Redesigning a minibinder against a Desulfobacter cyclic nucleotide-binding protein

The target was a cyclic nucleotide-binding protein from Desulfobacter, or possibly one domain of it: MDSSAACLSKSIIFSGLDARDVEALVPLFSRWVVVPGDVLAQAGHSAQFFFLLEEGTLLVAMEEGRAVVFNRPGDFAGLSMVSLNGTNTATITVLEKGAVWVVSCRDILDLTSHDTQVADTIMNGWQQFFAEKAPFCSNPA

The starting design was a minibinder of 65 residues: NKKKLKELKKEYKKEEKMQKKAIKELKKLKKQNADEKEKKKVRREILRLFREAFEIMEEIQALLN

A model of the two together, with the target as the first chain:
């Protein structure tokens, strides 16, 4: 089994894809081995890639000292850069060694901009994630 | 900071409503067999809304840590 396919199936955003649609996405992803201190994206610089976490820990650092840690297999970092004019809004650094699956922002935008079943499934999965699975939707009062 | 968290949650809910509306518009365009340029424009708007919701979610997560 292709390890990118396994990682895609763990992603909340891509979990609605069937096996055929996953196989269509697999060729778009390249595997990068990452080590602590690697900078995957730098705020203010050209947004080029989205990252799907296979193993390790990523720090997503935003303005004013705000940061989020991604450490679950299937976490997808860099999504906030999709519709901006190509500029990263956060710096993504590696805290713990591992691997990420990398896809270009252009490929994701092209994939989701067409009238295809894959595009629809991804967009519905994204909407479902934001509506039902975001952390604050499950946060008790 | 509880005040900021409450404001971010409210903003996120507003973005969610806009997402649902844009997705409904895309479905309508597909039923009408609209041309690819019209559908592509709405898809880009949906992606923009997803980006904004993700940023808000990241800010909320940072406050909860």
């Amino acid at each position: 089994m292709d390890s990118s396919a396994a990682c895609l199936s763990k992603s909340i955003i891509f979990s609605g894809l069937d096996a055929r649609d996953v196989e269509a996405l697999v060729p778009l992803f390249s595997r990068w081995v990452v080590v602590p201190g690697d900078v995957l994206a730098q705020a203010g610089h050209s947004a080029q890639f989205f990252f799907l976490l296979e193993e390790g820990t990523l720090l997503v650092a935003m303005e004013e000292g705000r940061a989020v840690v991604f450490n679950r297999p299937g976490d997808f970092a860099g999504l906030s850069m999709v519709s901006l004019n190509g500029t990263n809004t956060a710096t993504i650094t590696v805290l713990e060694k591992g691997a990420v699956w990398v896809v270009s922002c252009r490929d994701i935008l092209d994939l989701t901009s067409h009238d295809t079943q894959v595009a629809d499934t991804i967009m519905n999965g994204w909407q479902q994630f934001f509506a039902e699975k975001a952390p604050f939707c499950s946060n008790p009062a | 900071n509880k005040k900021k968290l409450k404001e971010l949650k409210k903003e996120y809910k507003k973005e969610e409503k806009m997402q649902k509306k844009a997705i409904k518009e895309l479905k309508k365009l597909k039923k009408q067999n609209a041309d690819e340029k019209e559908k592509k424009k709405v898809r880009r708007e949906i992606l923009r809304l997803f980006r904004e919701a993700f940023e808000i979610m990241e800010e909320i997560q940072a406050l909860l840590n």

The site was largely helical. It combined a nonpolar surface, including target residues L79, M123, W126, F130 and F136, with the charged target residues R66, D115 and D120. The binder met it with two helices, the second making most of the contacts. All structures and binding effects described here were predicted by computation, and none was measured. Each trial made a change to the parent sequence, meaning the best design up to that point, and was judged against it.

Trial 1 made the change L47A in the second helix, where the leucine rested against target V82 and W126. The prediction was a far worse binder. The variant could not be placed reliably on the target, but alanine probably left a gap where leucine had covered nonpolar surface.

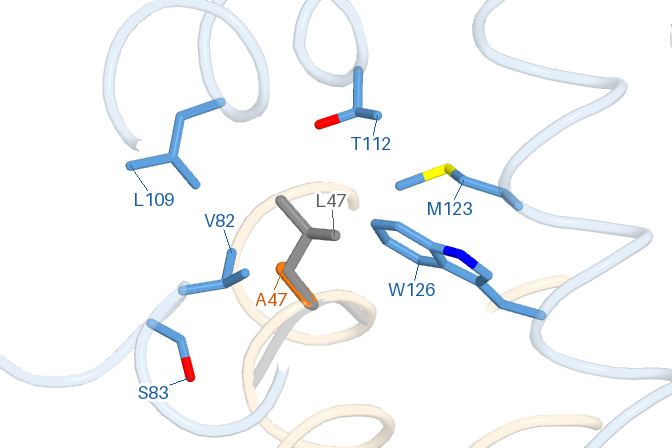
L47A laid onto the parent's pose near target V82 and W126, with the old side chain gray, the new one orange and target residues blue. In every panel, a dashed line is a polar contact in that particular model; only those that persist from model to model count as bonds in the text.

Trial 2 tested K9Q in the first helix, replacing a lysine that lay against target F136. Introduced into this binder, the change was a predicted setback. No dependable model of the complex emerged; in this parent, the long hydrocarbon stem of lysine may have suited the aromatic ring better than an amide did.

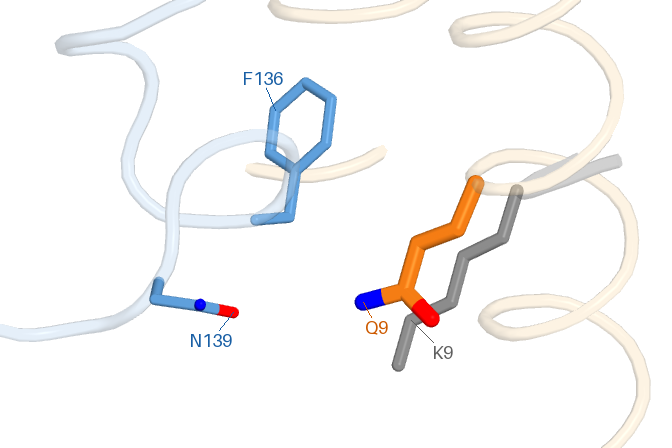
K9Q beside target F136 and N139.

In trial 3, E59D shortened a second-helix glutamate that formed a salt bridge with target R66. Computed binding went down relative to the parent, and the variant's position was uncertain. Aspartate kept the charge, so its shorter reach or weaker tendency to form a helix may have been responsible.

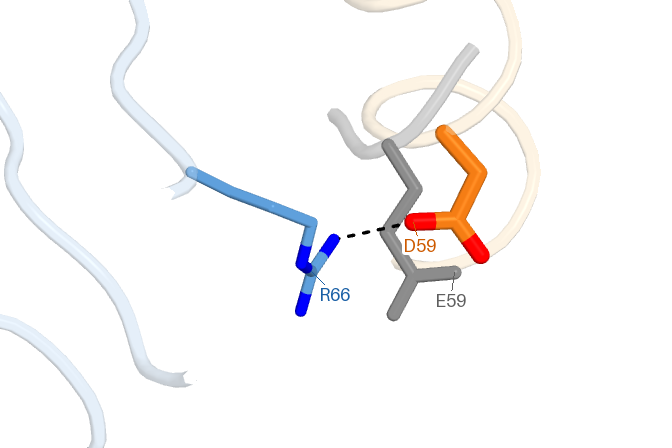
E59D beside target R66.

Trial 4 shortened the neighboring glutamate, which touched target M62, through E58D. The binder bearing this change was predicted to engage the target about as tightly as the parent, and it was not adopted. The aspartate only grazed target T89, and some other contacts disappeared, including the bridge from binder E59 to target R66. The glutamate at position 58 had apparently contributed little.

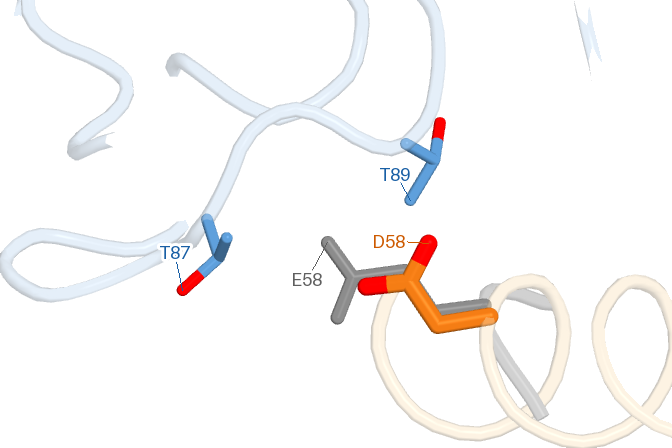
E58D near target T87 and T89, with the parent laid onto the new pose.

Trial 5, F50V, replaced a second-helix ring nestled among target M123, W126, Q127 and F130. With valine in place, predicted binding fell. Its contacts could not be assigned, but a small branched side chain was unlikely to span the same surface.

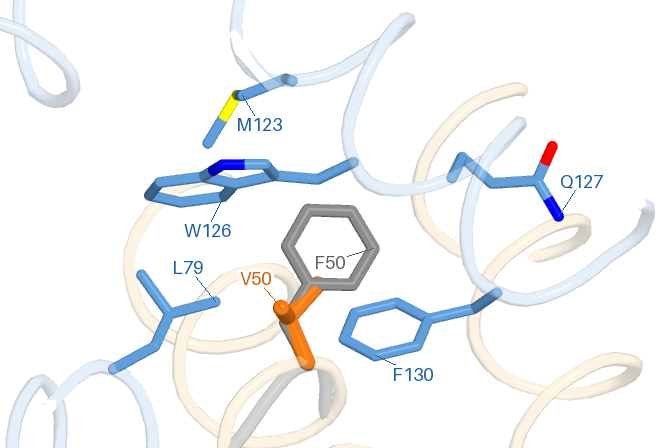
F50V laid onto the parent's pose among target M123, W126, Q127 and F130.

Trial 6 moved one helical turn along to A53M, where the alanine's methyl group met target F130. The result was a far worse binder in the calculation, with no trustworthy bound arrangement. Methionine probably needed more room than was available, since added nonpolar bulk helps only where there is space to fill.

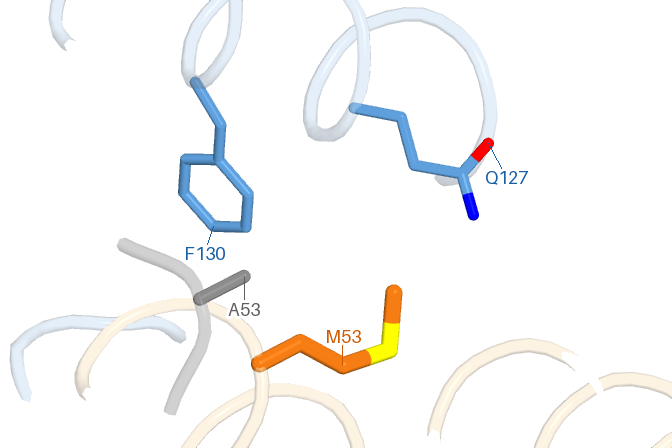
A53M beside target Q127 and F130.

Trial 7 introduced Y12F in the first helix. The tyrosine touched target F130, A134 and F136 and formed a hydrogen bond to the F130 backbone. The change was a setback for modelled binding. Although the new contacts were unresolved, only the hydroxyl had been removed, which suggested that this group mattered in the starting design.

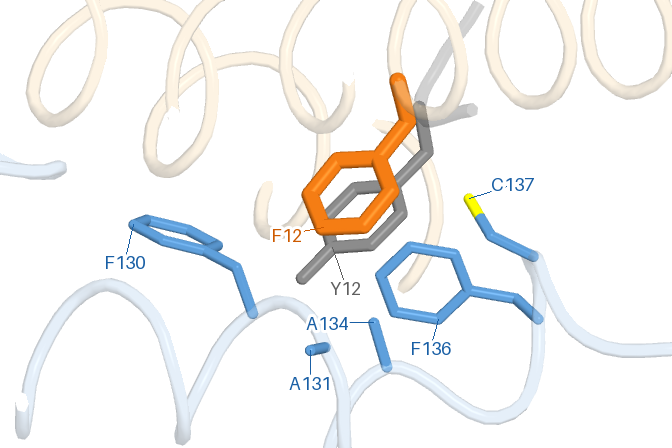
Y12F among target F130, A134 and F136.

In trial 8, L26F enlarged a first-helix leucine that just brushed target M123. Predicted binding was down against the parent. The variant had no reliable placement, and so slight an original contact did not explain the loss.

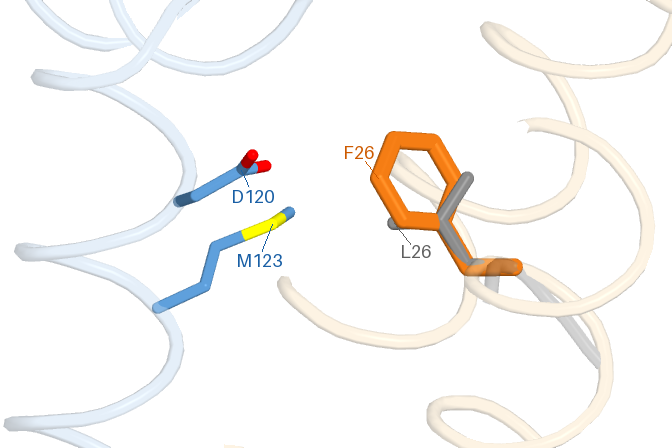
L26F laid onto the parent's pose near target D120 and M123.

Trial 9 returned to the binder lysine beside target F136 with K9I. This binder was expected to hold the target less tightly than the parent. Its bound geometry was uncertain, but the result suggested that nonpolar character alone was not enough at this position.

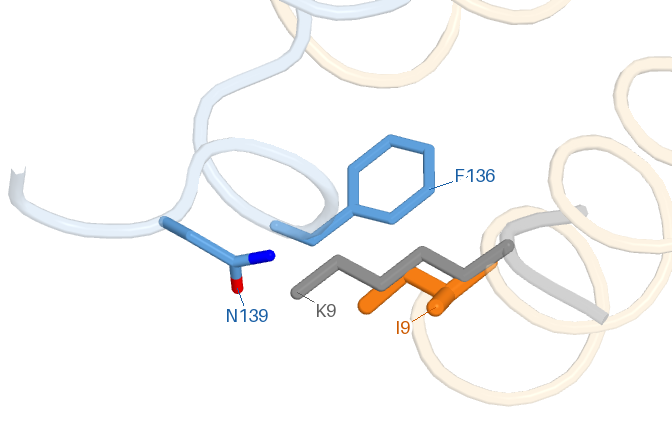
K9I beside target F136 and N139.

Trial 10, F50A, cut the ring that contacted target M123, W126, Q127 and F130 back to a methyl group. Computed binding fell, again without a dependable structure. Together with F50V, this pointed to a need for a large side chain at binder position 50.

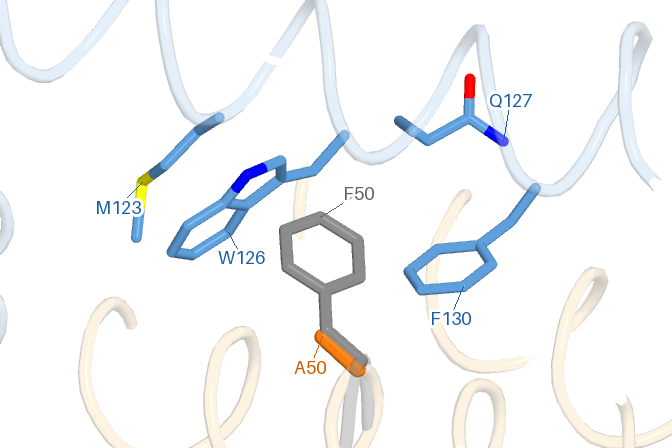
F50A laid onto the parent's pose among target M123, W126, Q127 and F130.

Trial 11 tested K39A early in the second helix, where the lysine leaned on target D115 and formed a salt bridge with it. The prediction was a worse binder. The new interface could not be defined, though loss of the charge pair was a plausible cause. The starting design remained the parent sequence.

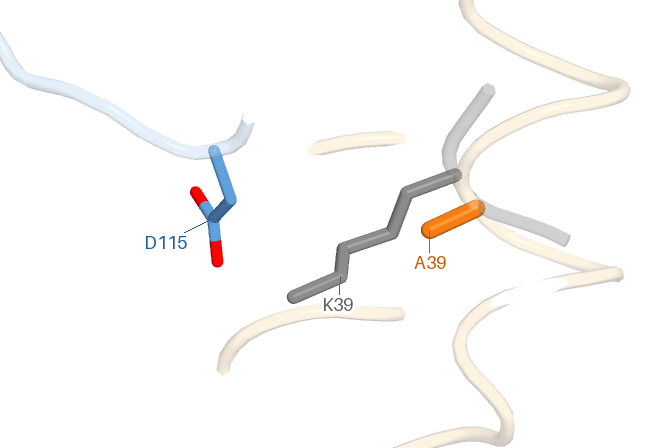
K39A beside target D115.

Trial 12 made the change E58L at the glutamate touching target M62. It was a predicted improvement and became the parent sequence. Leucine contacted both M62 and F70 of the target, a nonpolar patch that probably suited it better than either glutamate or aspartate. The wider interface also shifted: binder F54 gained target F129, for example, while binder L47 lost target W126.

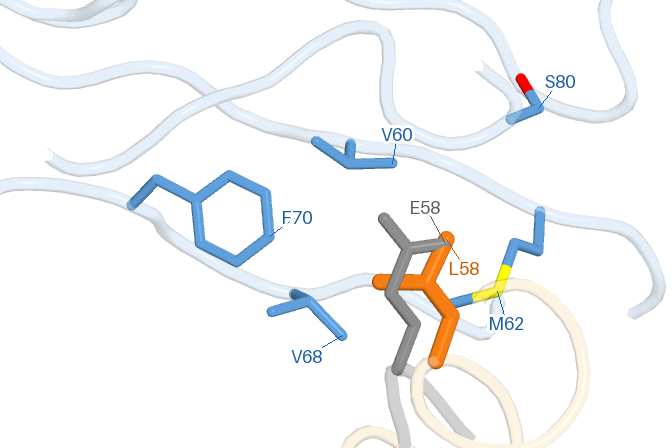
E58L among target V60, M62, V68 and F70.

Trial 13 added R51H in the second helix, where the arginine lay against target S83. Computed binding went up, and R51H+E58L became the parent sequence. Histidine settled against target V82, and binder F54 gained contact with target W126. The compact ring may have let the helix seat more closely than the long, charged arginine had.

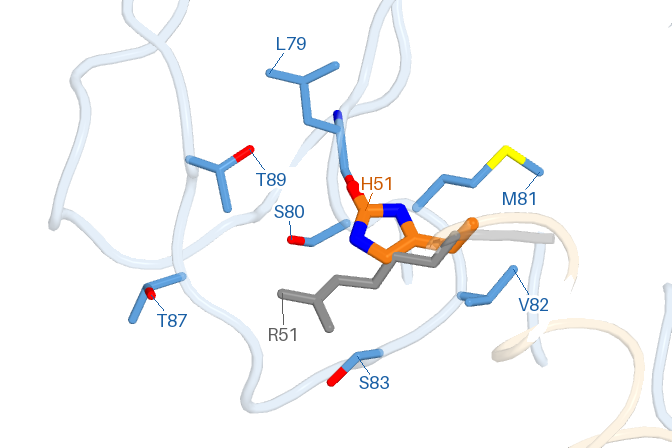
R51H near target L79, V82 and S83.

In trial 14, E36K reversed the charge of a second-helix glutamate that sat near the similarly negative target D115. The variant was predicted to bind about as tightly as the parent and was not kept. Lysine found no stable partner, and binder K30 lost its salt bridge to target D115, which may have offset any relief of repulsion.

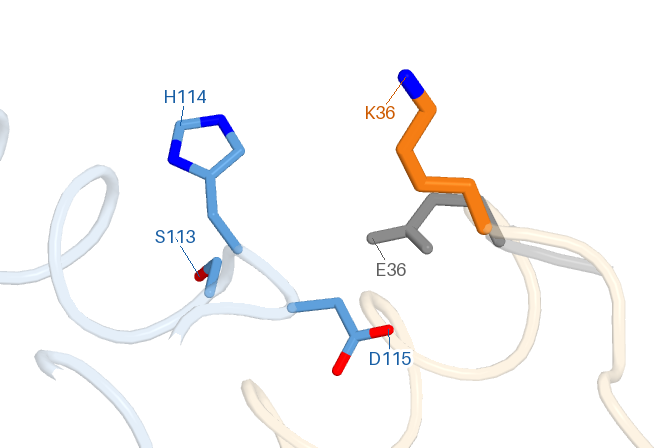
E36K near target S113, H114 and D115.

Trial 15 tested Y12R, at a tyrosine that now rested on target F130, A134 and C137. With arginine in place, predicted binding fell. The new side chain formed hydrogen bonds to the backbone of target F130 and E132, but these apparently did not repay the lost ring packing. Taken with Y12F, this suggested that neither a ring nor a hydrogen-bond donor alone could stand in for tyrosine.

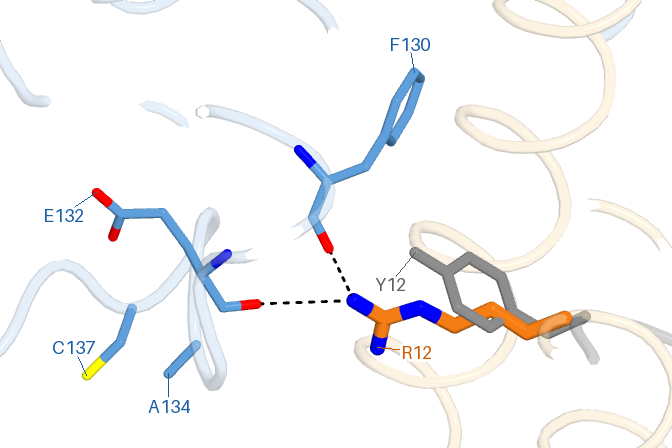
Y12R among target F130, E132, A134 and C137.

Trial 16, F54S, replaced a second-helix phenylalanine surrounded by target F76, L79, W126, F129 and F130. The calculation gave a far worse binder. Serine scarcely reached target F130, and the second helix lost contacts with target S113 and T89 while the first helix gained others. A small polar group probably left the aromatic pocket unfilled, allowing the binder to shift.

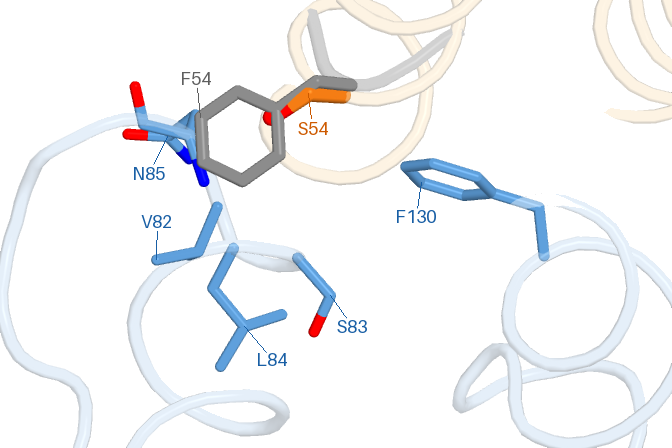
F54S with target V82, S83 and F130, the parent laid onto the new pose.

Trial 17 made the change K9Q in the R51H+E58L parent, where the lysine only skimmed target C137, N139 and P140. Introduced into this binder, it was a predicted improvement and was carried forward. Glutamine formed a hydrogen bond to the backbone of target F136 and lay against C137. Binder M57 and Q61 gained contacts with the same stretch, and binder E59 regained its bridge to target R66. The contrast with trial 2 probably reflected altered surroundings, since the lysine no longer had packing against target F136 to lose.

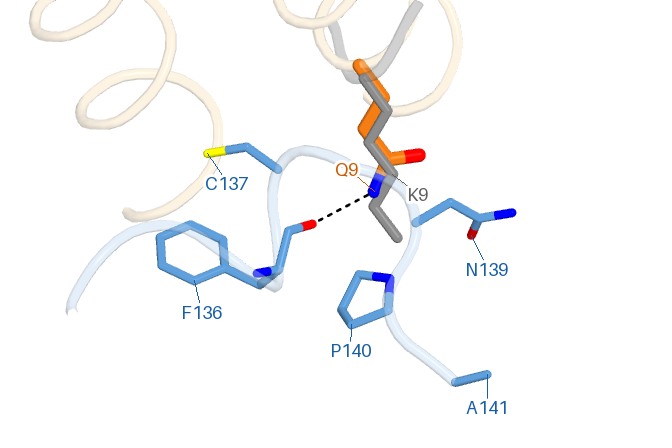
K9Q near target F136, C137, N139 and P140.

In trial 18, E59M removed the charge that paired with target R66. Modelled binding stayed flat, and the parent was retained. Methionine made only a glancing contact with target M62, and binder A62 lost touch with target A67. The salt bridge thus seemed dispensable in this parent. Methionine and glutamate both favor helices more than aspartate does, which could reconcile this result with E59D, although the parents differed.

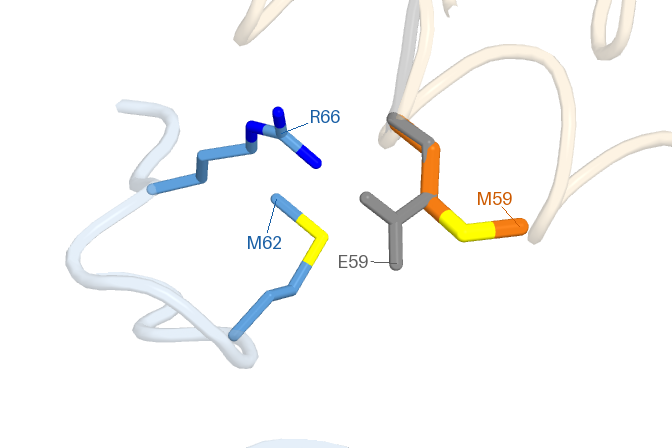
E59M beside target M62 and R66.

The best design overall carried K9Q+R51H+E58L. It was predicted to bind far better than the starting design, and its interface was modelled with confidence.

Its sequence was: NKKKLKELQKEYKKEEKMQKKAIKELKKLKKQNADEKEKKKVRREILRLFHEAFEIMLEIQALLN

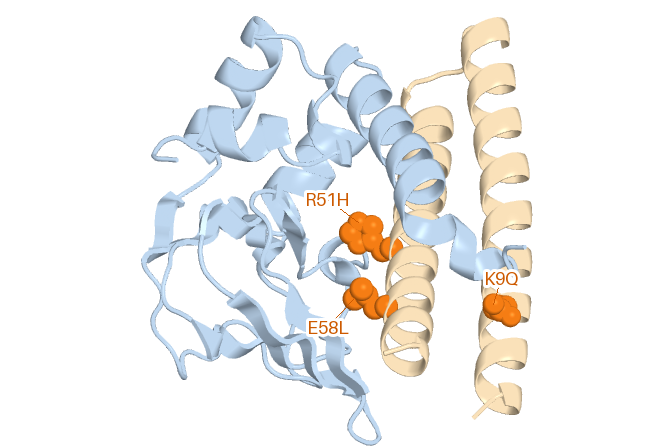
The whole final complex, with the target pale blue, the binder pale orange and the side chains of K9Q+R51H+E58L as orange spheres.

For this target, the predictions favored a nonpolar core on the binder's second helix. Large aromatic rings at F50 and F54 covered the surface around target W126 and F130, supported by leucine at binder position 47 and a small alanine at 53. Leucine was preferred to an acid at binder position 58, facing target M62 and F70, and histidine to arginine at 51, beside target L79 and V82.

Around that core, the predictions favored tyrosine at binder position 12 and a positive side chain at 39, opposite target D115. Glutamine at binder position 9, reaching the target backbone, helped in the parent carrying R51H+E58L but hurt in the starting design. The negative charges at binder positions 36 and 59 appeared replaceable. The binder changes to avoid were shrinking L47, F50 or F54, enlarging A53 or L26, giving up Y12 or K39, and placing isoleucine at 9 or aspartate at 59.